Antibody substitutions against a TDP43_N domain-containing protein

The site on this TDP43_N domain-containing protein from Spiruromorpha posed a problem of mixed chemistry. Leucines and prolines from strands and loops lay beside a short helix bearing polar side chains. An antibody Fv had to cover the nonpolar patches while supplying partners for the polar groups it buried.

Target sequence: MASEKPKTDCNESPEYVIVSETEESERLELPLLPDDNSLSLNTLVHAFPGAHGLKYKNSMTGASRALLMDPQGTRFLSPTDGWKNKTFIVIYPHRGSGIYCVARRF

Starting Fv: VH: QVQLVQSGAELKKPGASVKLSCKASGYTSTHAATSWVKQATGQGLEWIGEILPWIGKAYYNEKFKGRATLTADKSTSTAYMELRSLRSEDSAVYFCARFDFITDKFIWGTGTTVTVSS VL: DIQMTQSPSSLSASVGDRVTITCKASDHIFNFLAWYQQKPGQAPRLLISGASNLHTGVPSRFSGSGTGKDYTLTISSLQPEDFATYYCQQYYSVPYTFGGGTKVEIK

All structures and binding changes here were computed, not measured, and each outcome reflects how a structure prediction model rated the interface. Antibody residues carry H: or L: for the heavy or light chain and are numbered sequentially along each chain, not by an antibody scheme. Residues without a prefix belong to the target. Each variant was built on the baseline, the best design up to that point, and compared with it.

In the starting model, the heavy chain covered the Leu28 to Pro31 strand and gathered around His46 on the helix. The light chain reached Val45, the Pro49 to Ala51 loop and Pro93.

L:D27E, in CDR-L1, left predicted binding essentially unchanged. Neither acid touched the target steadily, so the extra methylene had no evident role. New contacts appeared elsewhere, including a hydrogen bond from H:Asp104 to Ser40, but the starting design remained the baseline.

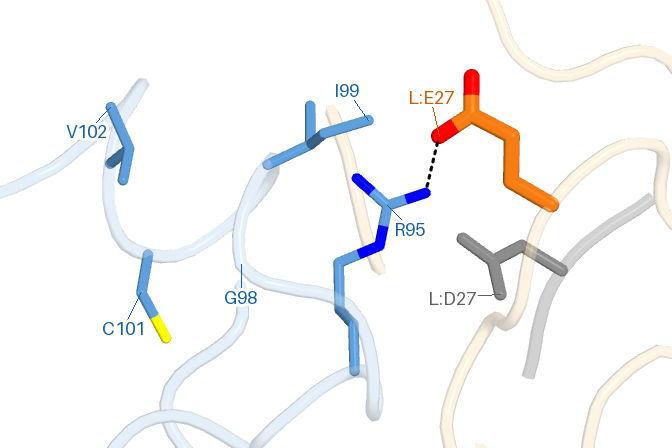
L:D27E near Arg95, Ile99 and Cys101, with the old side chain in gray, the new one in orange and target residues in blue. Throughout, dashed lines are the polar contacts of just the one model drawn; the text follows the consensus of the predictions, so the two can differ.

H:F99L + L:D27P ranked about level with the baseline and was not kept. In CDR-H3, H:Phe99 had packed against Asn42, whereas the leucine met His46 in a shifted pose. The proline, like the aspartate before it, made no lasting contact. A smaller hydrophobic side chain therefore seemed tolerable beside the helix.

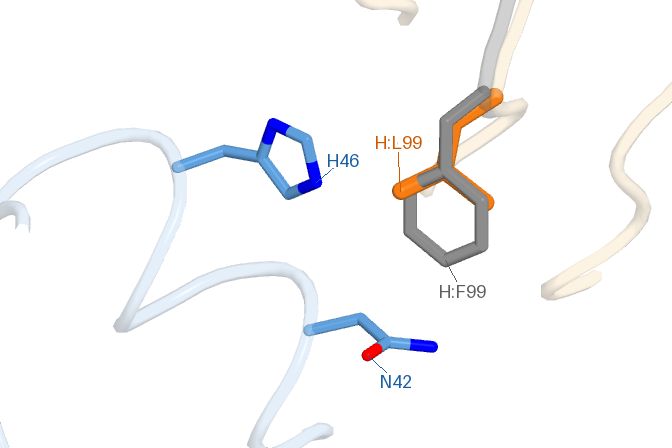
H:F99L with Asn42 and His46.

With H:F106Q, at the end of CDR-H3, predicted binding was improved, and this variant became the baseline. Neither side chain had a steady target contact, but the pose shifted. H:Asp104 gained hydrogen bonds to Ser40 and Asn42, and L:Phe32 came against His52. The effect was presumably indirect, with the polar glutamine letting the loop settle where its aspartate could accept bonds from a hydroxyl and an amide.

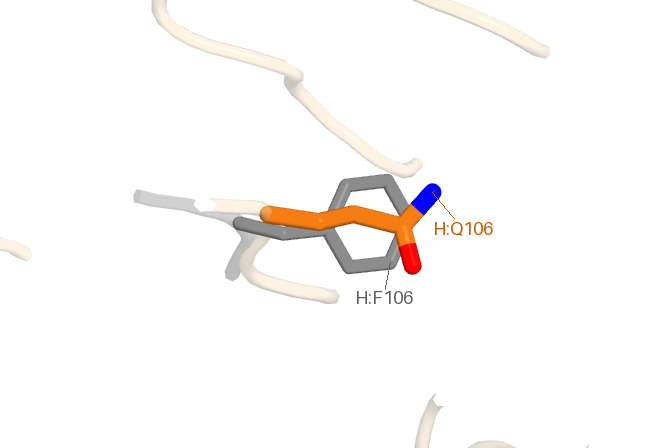
H:F106Q, with no target residue near enough to be drawn.

H:I55V + H:D104S scored below the new baseline and was dropped. In CDR-H2, the valine packed on Leu28 where the isoleucine had met Ala47. The serine only grazed Leu33, giving up the aspartate's hydrogen bonds to Ser40 and Asn42, and L:Phe32 left His52. Losing those bonds to a shorter, uncharged side chain was a plausible cause, although the substitutions were not tested separately.

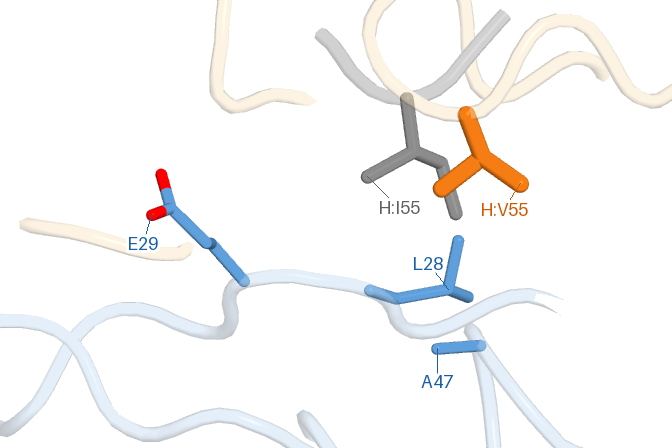
H:I55V with Leu28, Glu29 and Ala47.

Predicted affinity was lower for L:N53T + L:Y96F. In CDR-L2, L:Asn53 had rested against Thr74, which the threonine hardly reached. In CDR-L3, the phenylalanine packed on Pro49, where the tyrosine had only brushed Val45 and Pro49. Closer packing on the proline was evidently not enough, and the cost could have come from either the weakened Thr74 contact or the missing hydroxyl.

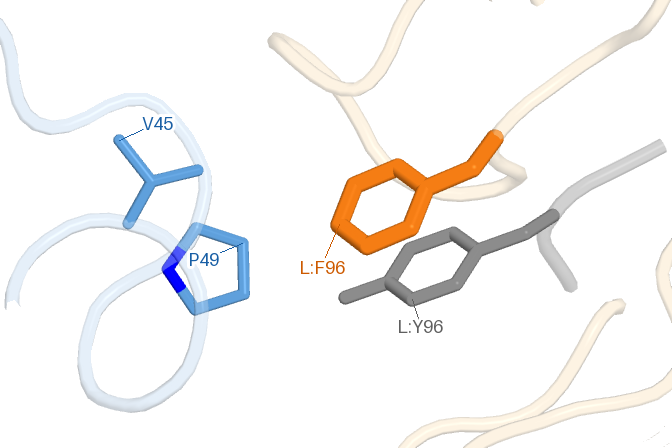
L:Y96F with Val45 and Pro49.

H:E50S + H:F99Q was computed to be unfavorable. H:Glu50, in CDR-H2, had packed against His46 and hydrogen bonded to it, and the short serine did neither. The glutamine still met His46 but lacked the phenylalanine's contact with Asn42, and H:Asp104 also lost its bond to Asn42. A carboxylate is a natural partner for an imidazole, so its removal may have mattered, though the more polar residue at H:99 could share the blame.

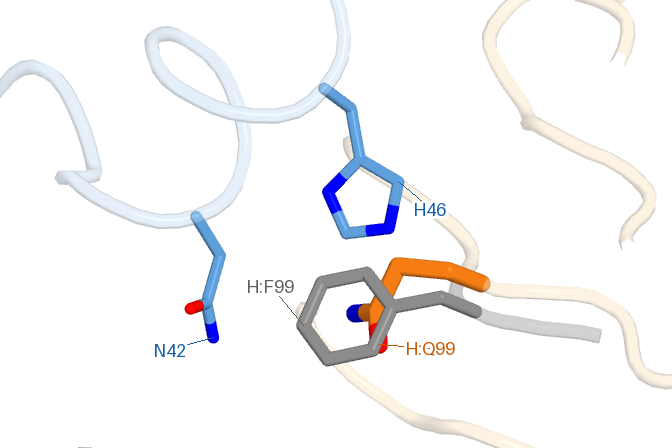
H:F99Q with Asn42 and His46.

H:K105Y made no appreciable difference to predicted binding and was not retained. Although the position lay in CDR-H3 next to H:Asp104, neither lysine nor tyrosine engaged the target. Trading a charge for a ring apparently mattered little there.

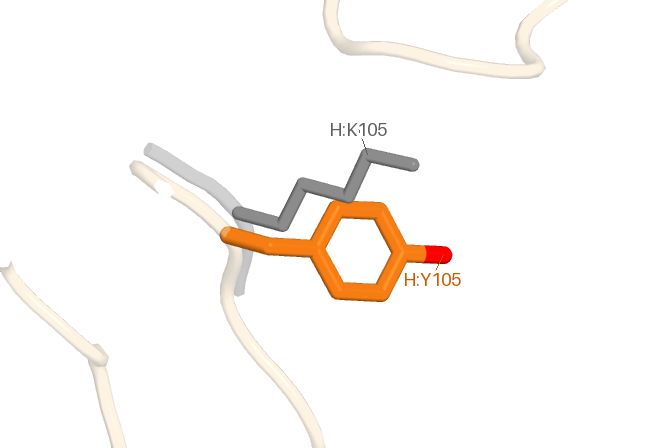
H:K105Y, with no target residue within drawing range.

H:F101W, also in CDR-H3, ranked worse. The phenylalanine had packed on Thr43 and His46, and the tryptophan kept those contacts while extending to Leu30 and Pro31. H:Trp54 also gained Tyr16 and Glu29, but the bond from H:Asp104 to Asn42 disappeared. The larger ring may have pushed the loop out of its preferred position, so that broader contact did not mean a better fit.

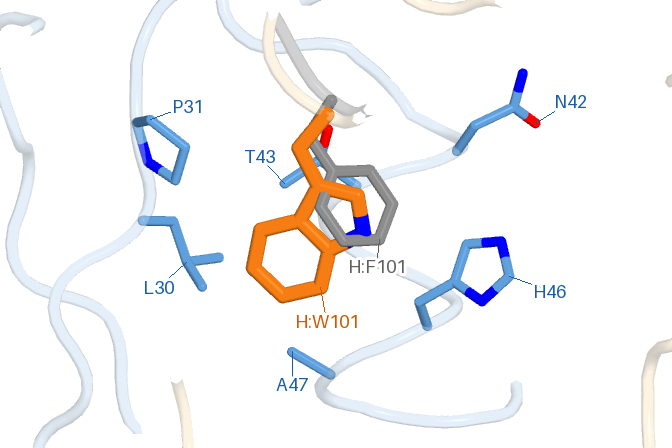
H:F101W among Leu30, Pro31, Thr43 and His46.

H:H31Q + L:D27Y scored about the same as the baseline, which stayed in place. In CDR-H1, glutamine preserved the histidine's hydrogen bond to Tyr16 and its packing on Pro31, while giving up packing on Pro14 and Tyr16. The tyrosine at L:27 found no steady partner, and L:Phe32 picked up Ala51. An amide thus seemed able to stand in for the imidazole at H:31.

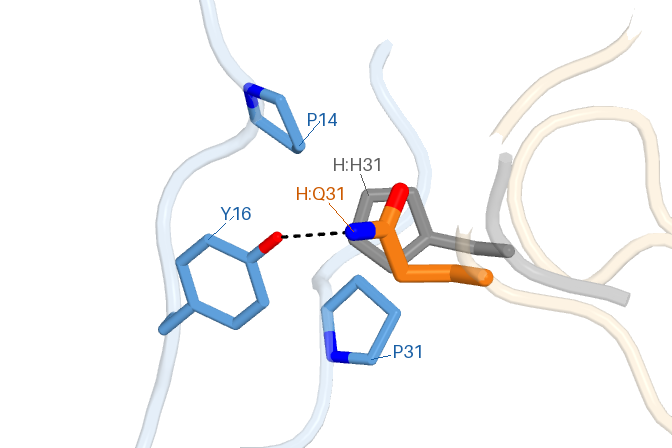
H:H31Q with Pro14, Tyr16 and Pro31.

For H:L52H + L:D27Y, predicted binding was reduced. The CDR-H2 histidine packed on His46, as the leucine had, and added a hydrogen bond to its backbone. L:Tyr27 again made no lasting contact, and its presence in the preceding neutral variant made the histidine the likelier cause. Burying a polar ring may have cost more than the new bond returned.

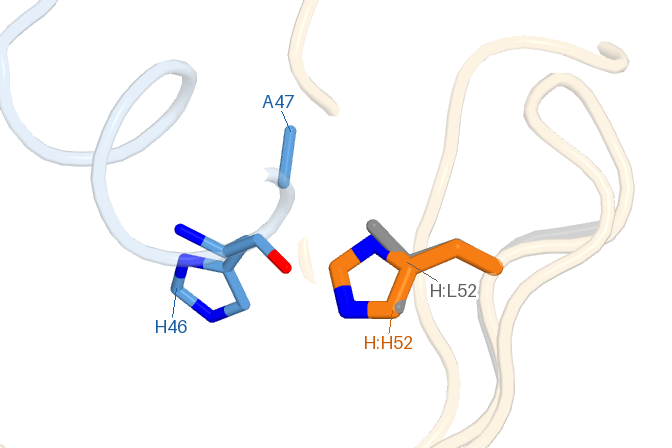
H:L52H with His46 and Ala47.

H:I55V + L:H55Q ranked better and was carried forward. The valine again exchanged Ala47 for Leu28, and this time H:Leu52 took up the contact with Ala47. Position L:55, in CDR-L2, was out of steady contact before and after. The hydrophobic side chains may have fitted together better, but credit could not be assigned to either substitution. The result did strengthen the suspicion that H:D104S had caused the earlier loss.

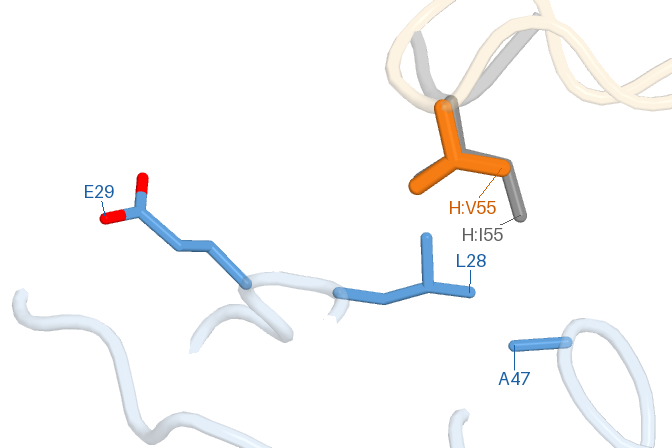
H:I55V beside Leu28, Glu29 and Ala47.

Predicted affinity held steady with L:F30Y, and the baseline was kept. This CDR-L1 phenylalanine had lain across Pro93, His94 and Arg95, whereas the tyrosine retained only Pro93. Elsewhere the target's C-terminal tail approached the heavy chain, with Phe106 against H:Ile51 and Ala103 against H:Lys57, which also came near the like-charged Arg105. These changes brought no net gain, and the added hydroxyl appeared merely tolerated.

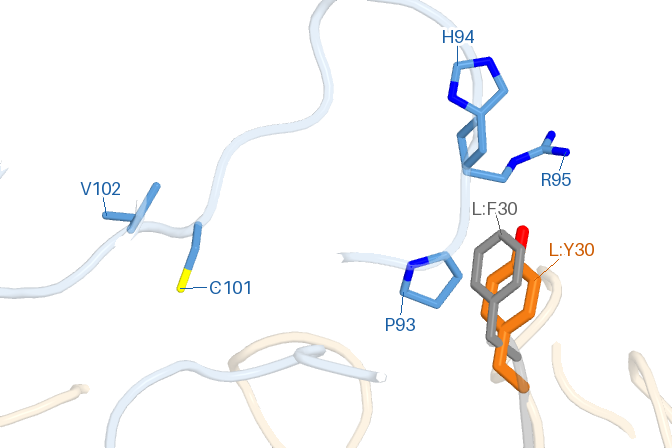
L:F30Y with Pro93, His94 and Arg95.

H:T34I + L:Y92K was computed to be favorable and became the baseline. Neither residue at H:34, in CDR-H1, touched the target steadily. In CDR-L3, the tyrosine's packing on Gly50 and Pro93 gave way to a hydrogen bond between the lysine's backbone and that of Gly50. L:Tyr96 gained Pro49, while contacts were lost between H:Leu52 and His46, H:Lys57 and Leu28, and L:Phe32 and Gly50. The lysine formed no salt bridge, so any benefit from it may have come from how the loop was seated. The isoleucine could equally have helped from within the antibody.

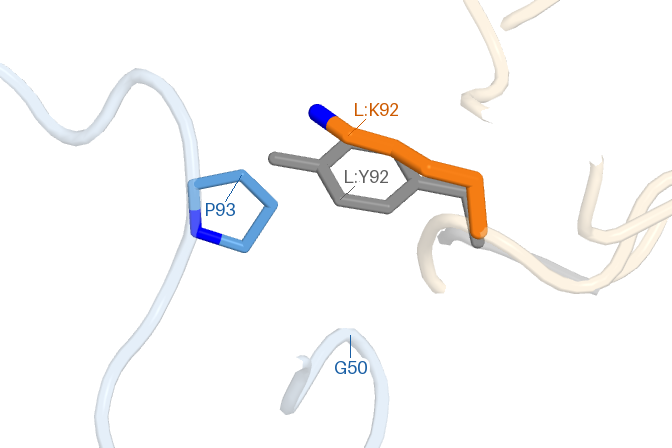
L:Y92K with Gly50 and Pro93.

H:F99R + L:F30Q scored far below that baseline. The arginine kept contact with His46 but not Asn42, and the glutamine abandoned Pro93 and His94, only skimming His52. Both substitutions replaced a packing aromatic ring with a flexible polar side chain, and one brought a positive charge beside the helix. Either or both could have caused the large drop.

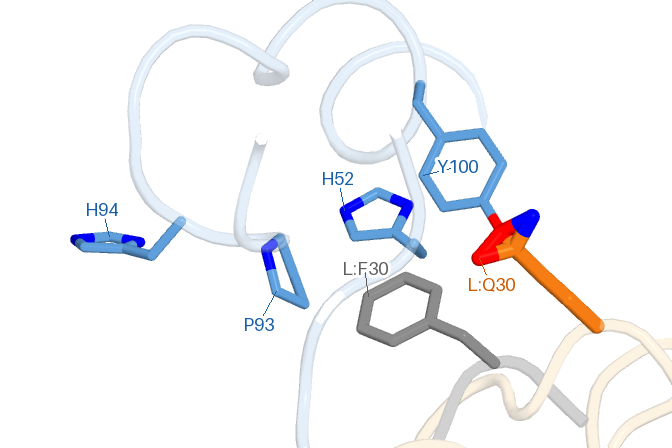
L:F30Q with His52, Pro93 and His94.

H:T30I + L:K92Y ranked worse and was discarded. Position H:30, in CDR-H1, had no steady contact in either form. The restored tyrosine kept the backbone bond to Gly50, showing that this bond did not require lysine, and also packed on that residue. H:His31 gained Pro14, while L:Tyr96 lost Pro49. That lost packing, or an exposed isoleucine, might have contributed, but the contacts did not settle the cause.

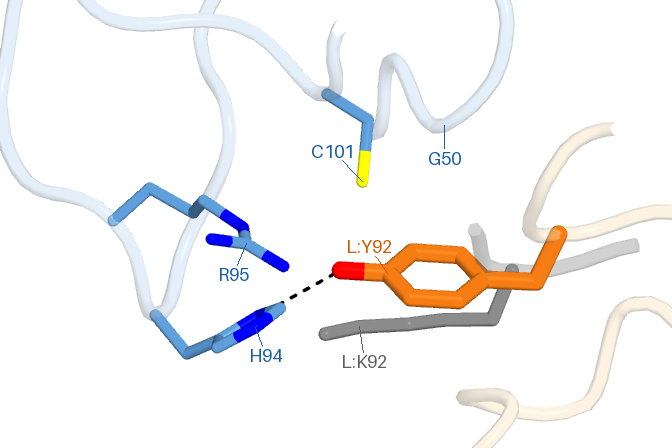
L:K92Y with Gly50, His94 and Arg95.

Predicted affinity was lower with H:F101L. The phenylalanine had spanned Pro31, Thr43 and His46, whereas leucine reached only Thr43. Regained contacts of H:Leu52 with His46 and L:Phe32 with Gly50 did not compensate. Taken with the tryptophan result, this suggested a space between strand and helix that was sized for a phenyl ring.

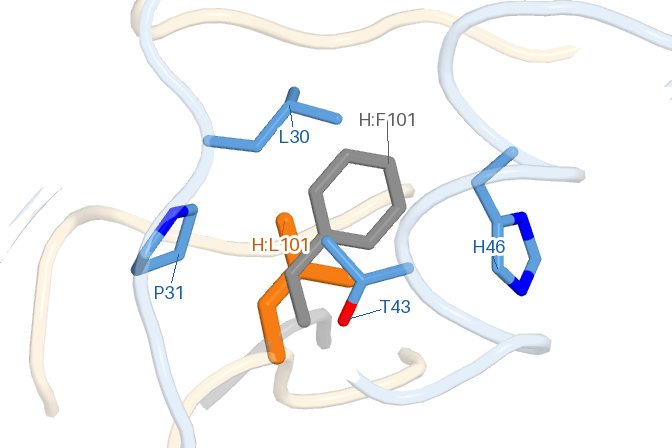
H:F101L among Leu30, Pro31, Thr43 and His46.

L:F30Y + L:K92Y left predicted binding about where it was and was not adopted. L:Tyr30 made only slight contact with His94, while L:Tyr92 packed on His52 and Pro93 in place of the backbone bond to Gly50. H:Phe101 added Leu30 and Ala47, but H:His31 lost its bond to Tyr16 and H:Ile102 left Pro34. Gains and losses may have cancelled, and lysine at L:92 did not appear indispensable.

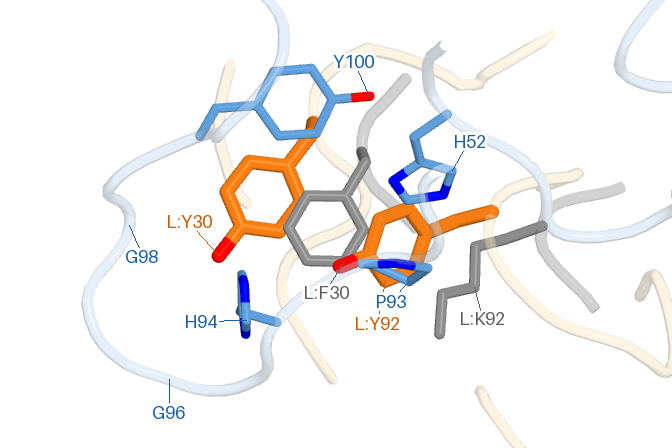
L:F30Y + L:K92Y with His52, Pro93 and His94.

The best design overall carried H:T34I + H:I55V + H:F106Q + L:H55Q + L:Y92K. It ranked far better than the start, and its predicted interface was of moderate confidence.

Final Fv: VH: QVQLVQSGAELKKPGASVKLSCKASGYTSTHAAISWVKQATGQGLEWIGEILPWVGKAYYNEKFKGRATLTADKSTSTAYMELRSLRSEDSAVYFCARFDFITDKQIWGTGTTVTVSS VL: DIQMTQSPSSLSASVGDRVTITCKASDHIFNFLAWYQQKPGQAPRLLISGASNLQTGVPSRFSGSGTGKDYTLTISSLQPEDFATYYCQQYKSVPYTFGGGTKVEIK

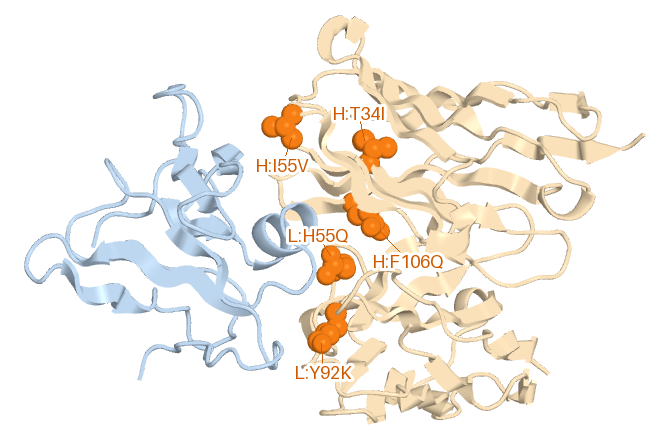
The final complex, with the target in pale blue, the binder in pale orange and side chains that differ from the start as orange spheres.

The predictions favored a binder that surrounded the target's helix with closely fitted hydrophobic side chains and well-placed acids. The clearest preference was for phenylalanine at H:101, against Pro31, Thr43 and His46, over both a larger ring and a leucine. Phenylalanine or leucine suited H:99, and leucine suited H:52. H:Glu50 paired with His46 and H:Asp104 with Ser40 and Asn42, although the evidence for each acid came from a double substitution.

Around this core, the models supported a hydrogen bonding residue at H:31 for Tyr16, valine at H:55 for Leu28, an aromatic ring at L:30 near Pro93 and His94, and a CDR-L3 lying close to Pro49 and Gly50. Glutamine was favored at H:106 despite making no steady contact, while L:27 and H:105 offered little. The predictions argued against shortening either acid to serine, resizing H:101, or putting polar side chains at H:52, H:99 or L:30 in place of hydrophobic packing. An added contact or hydrogen bond was not in itself a sign of higher predicted affinity.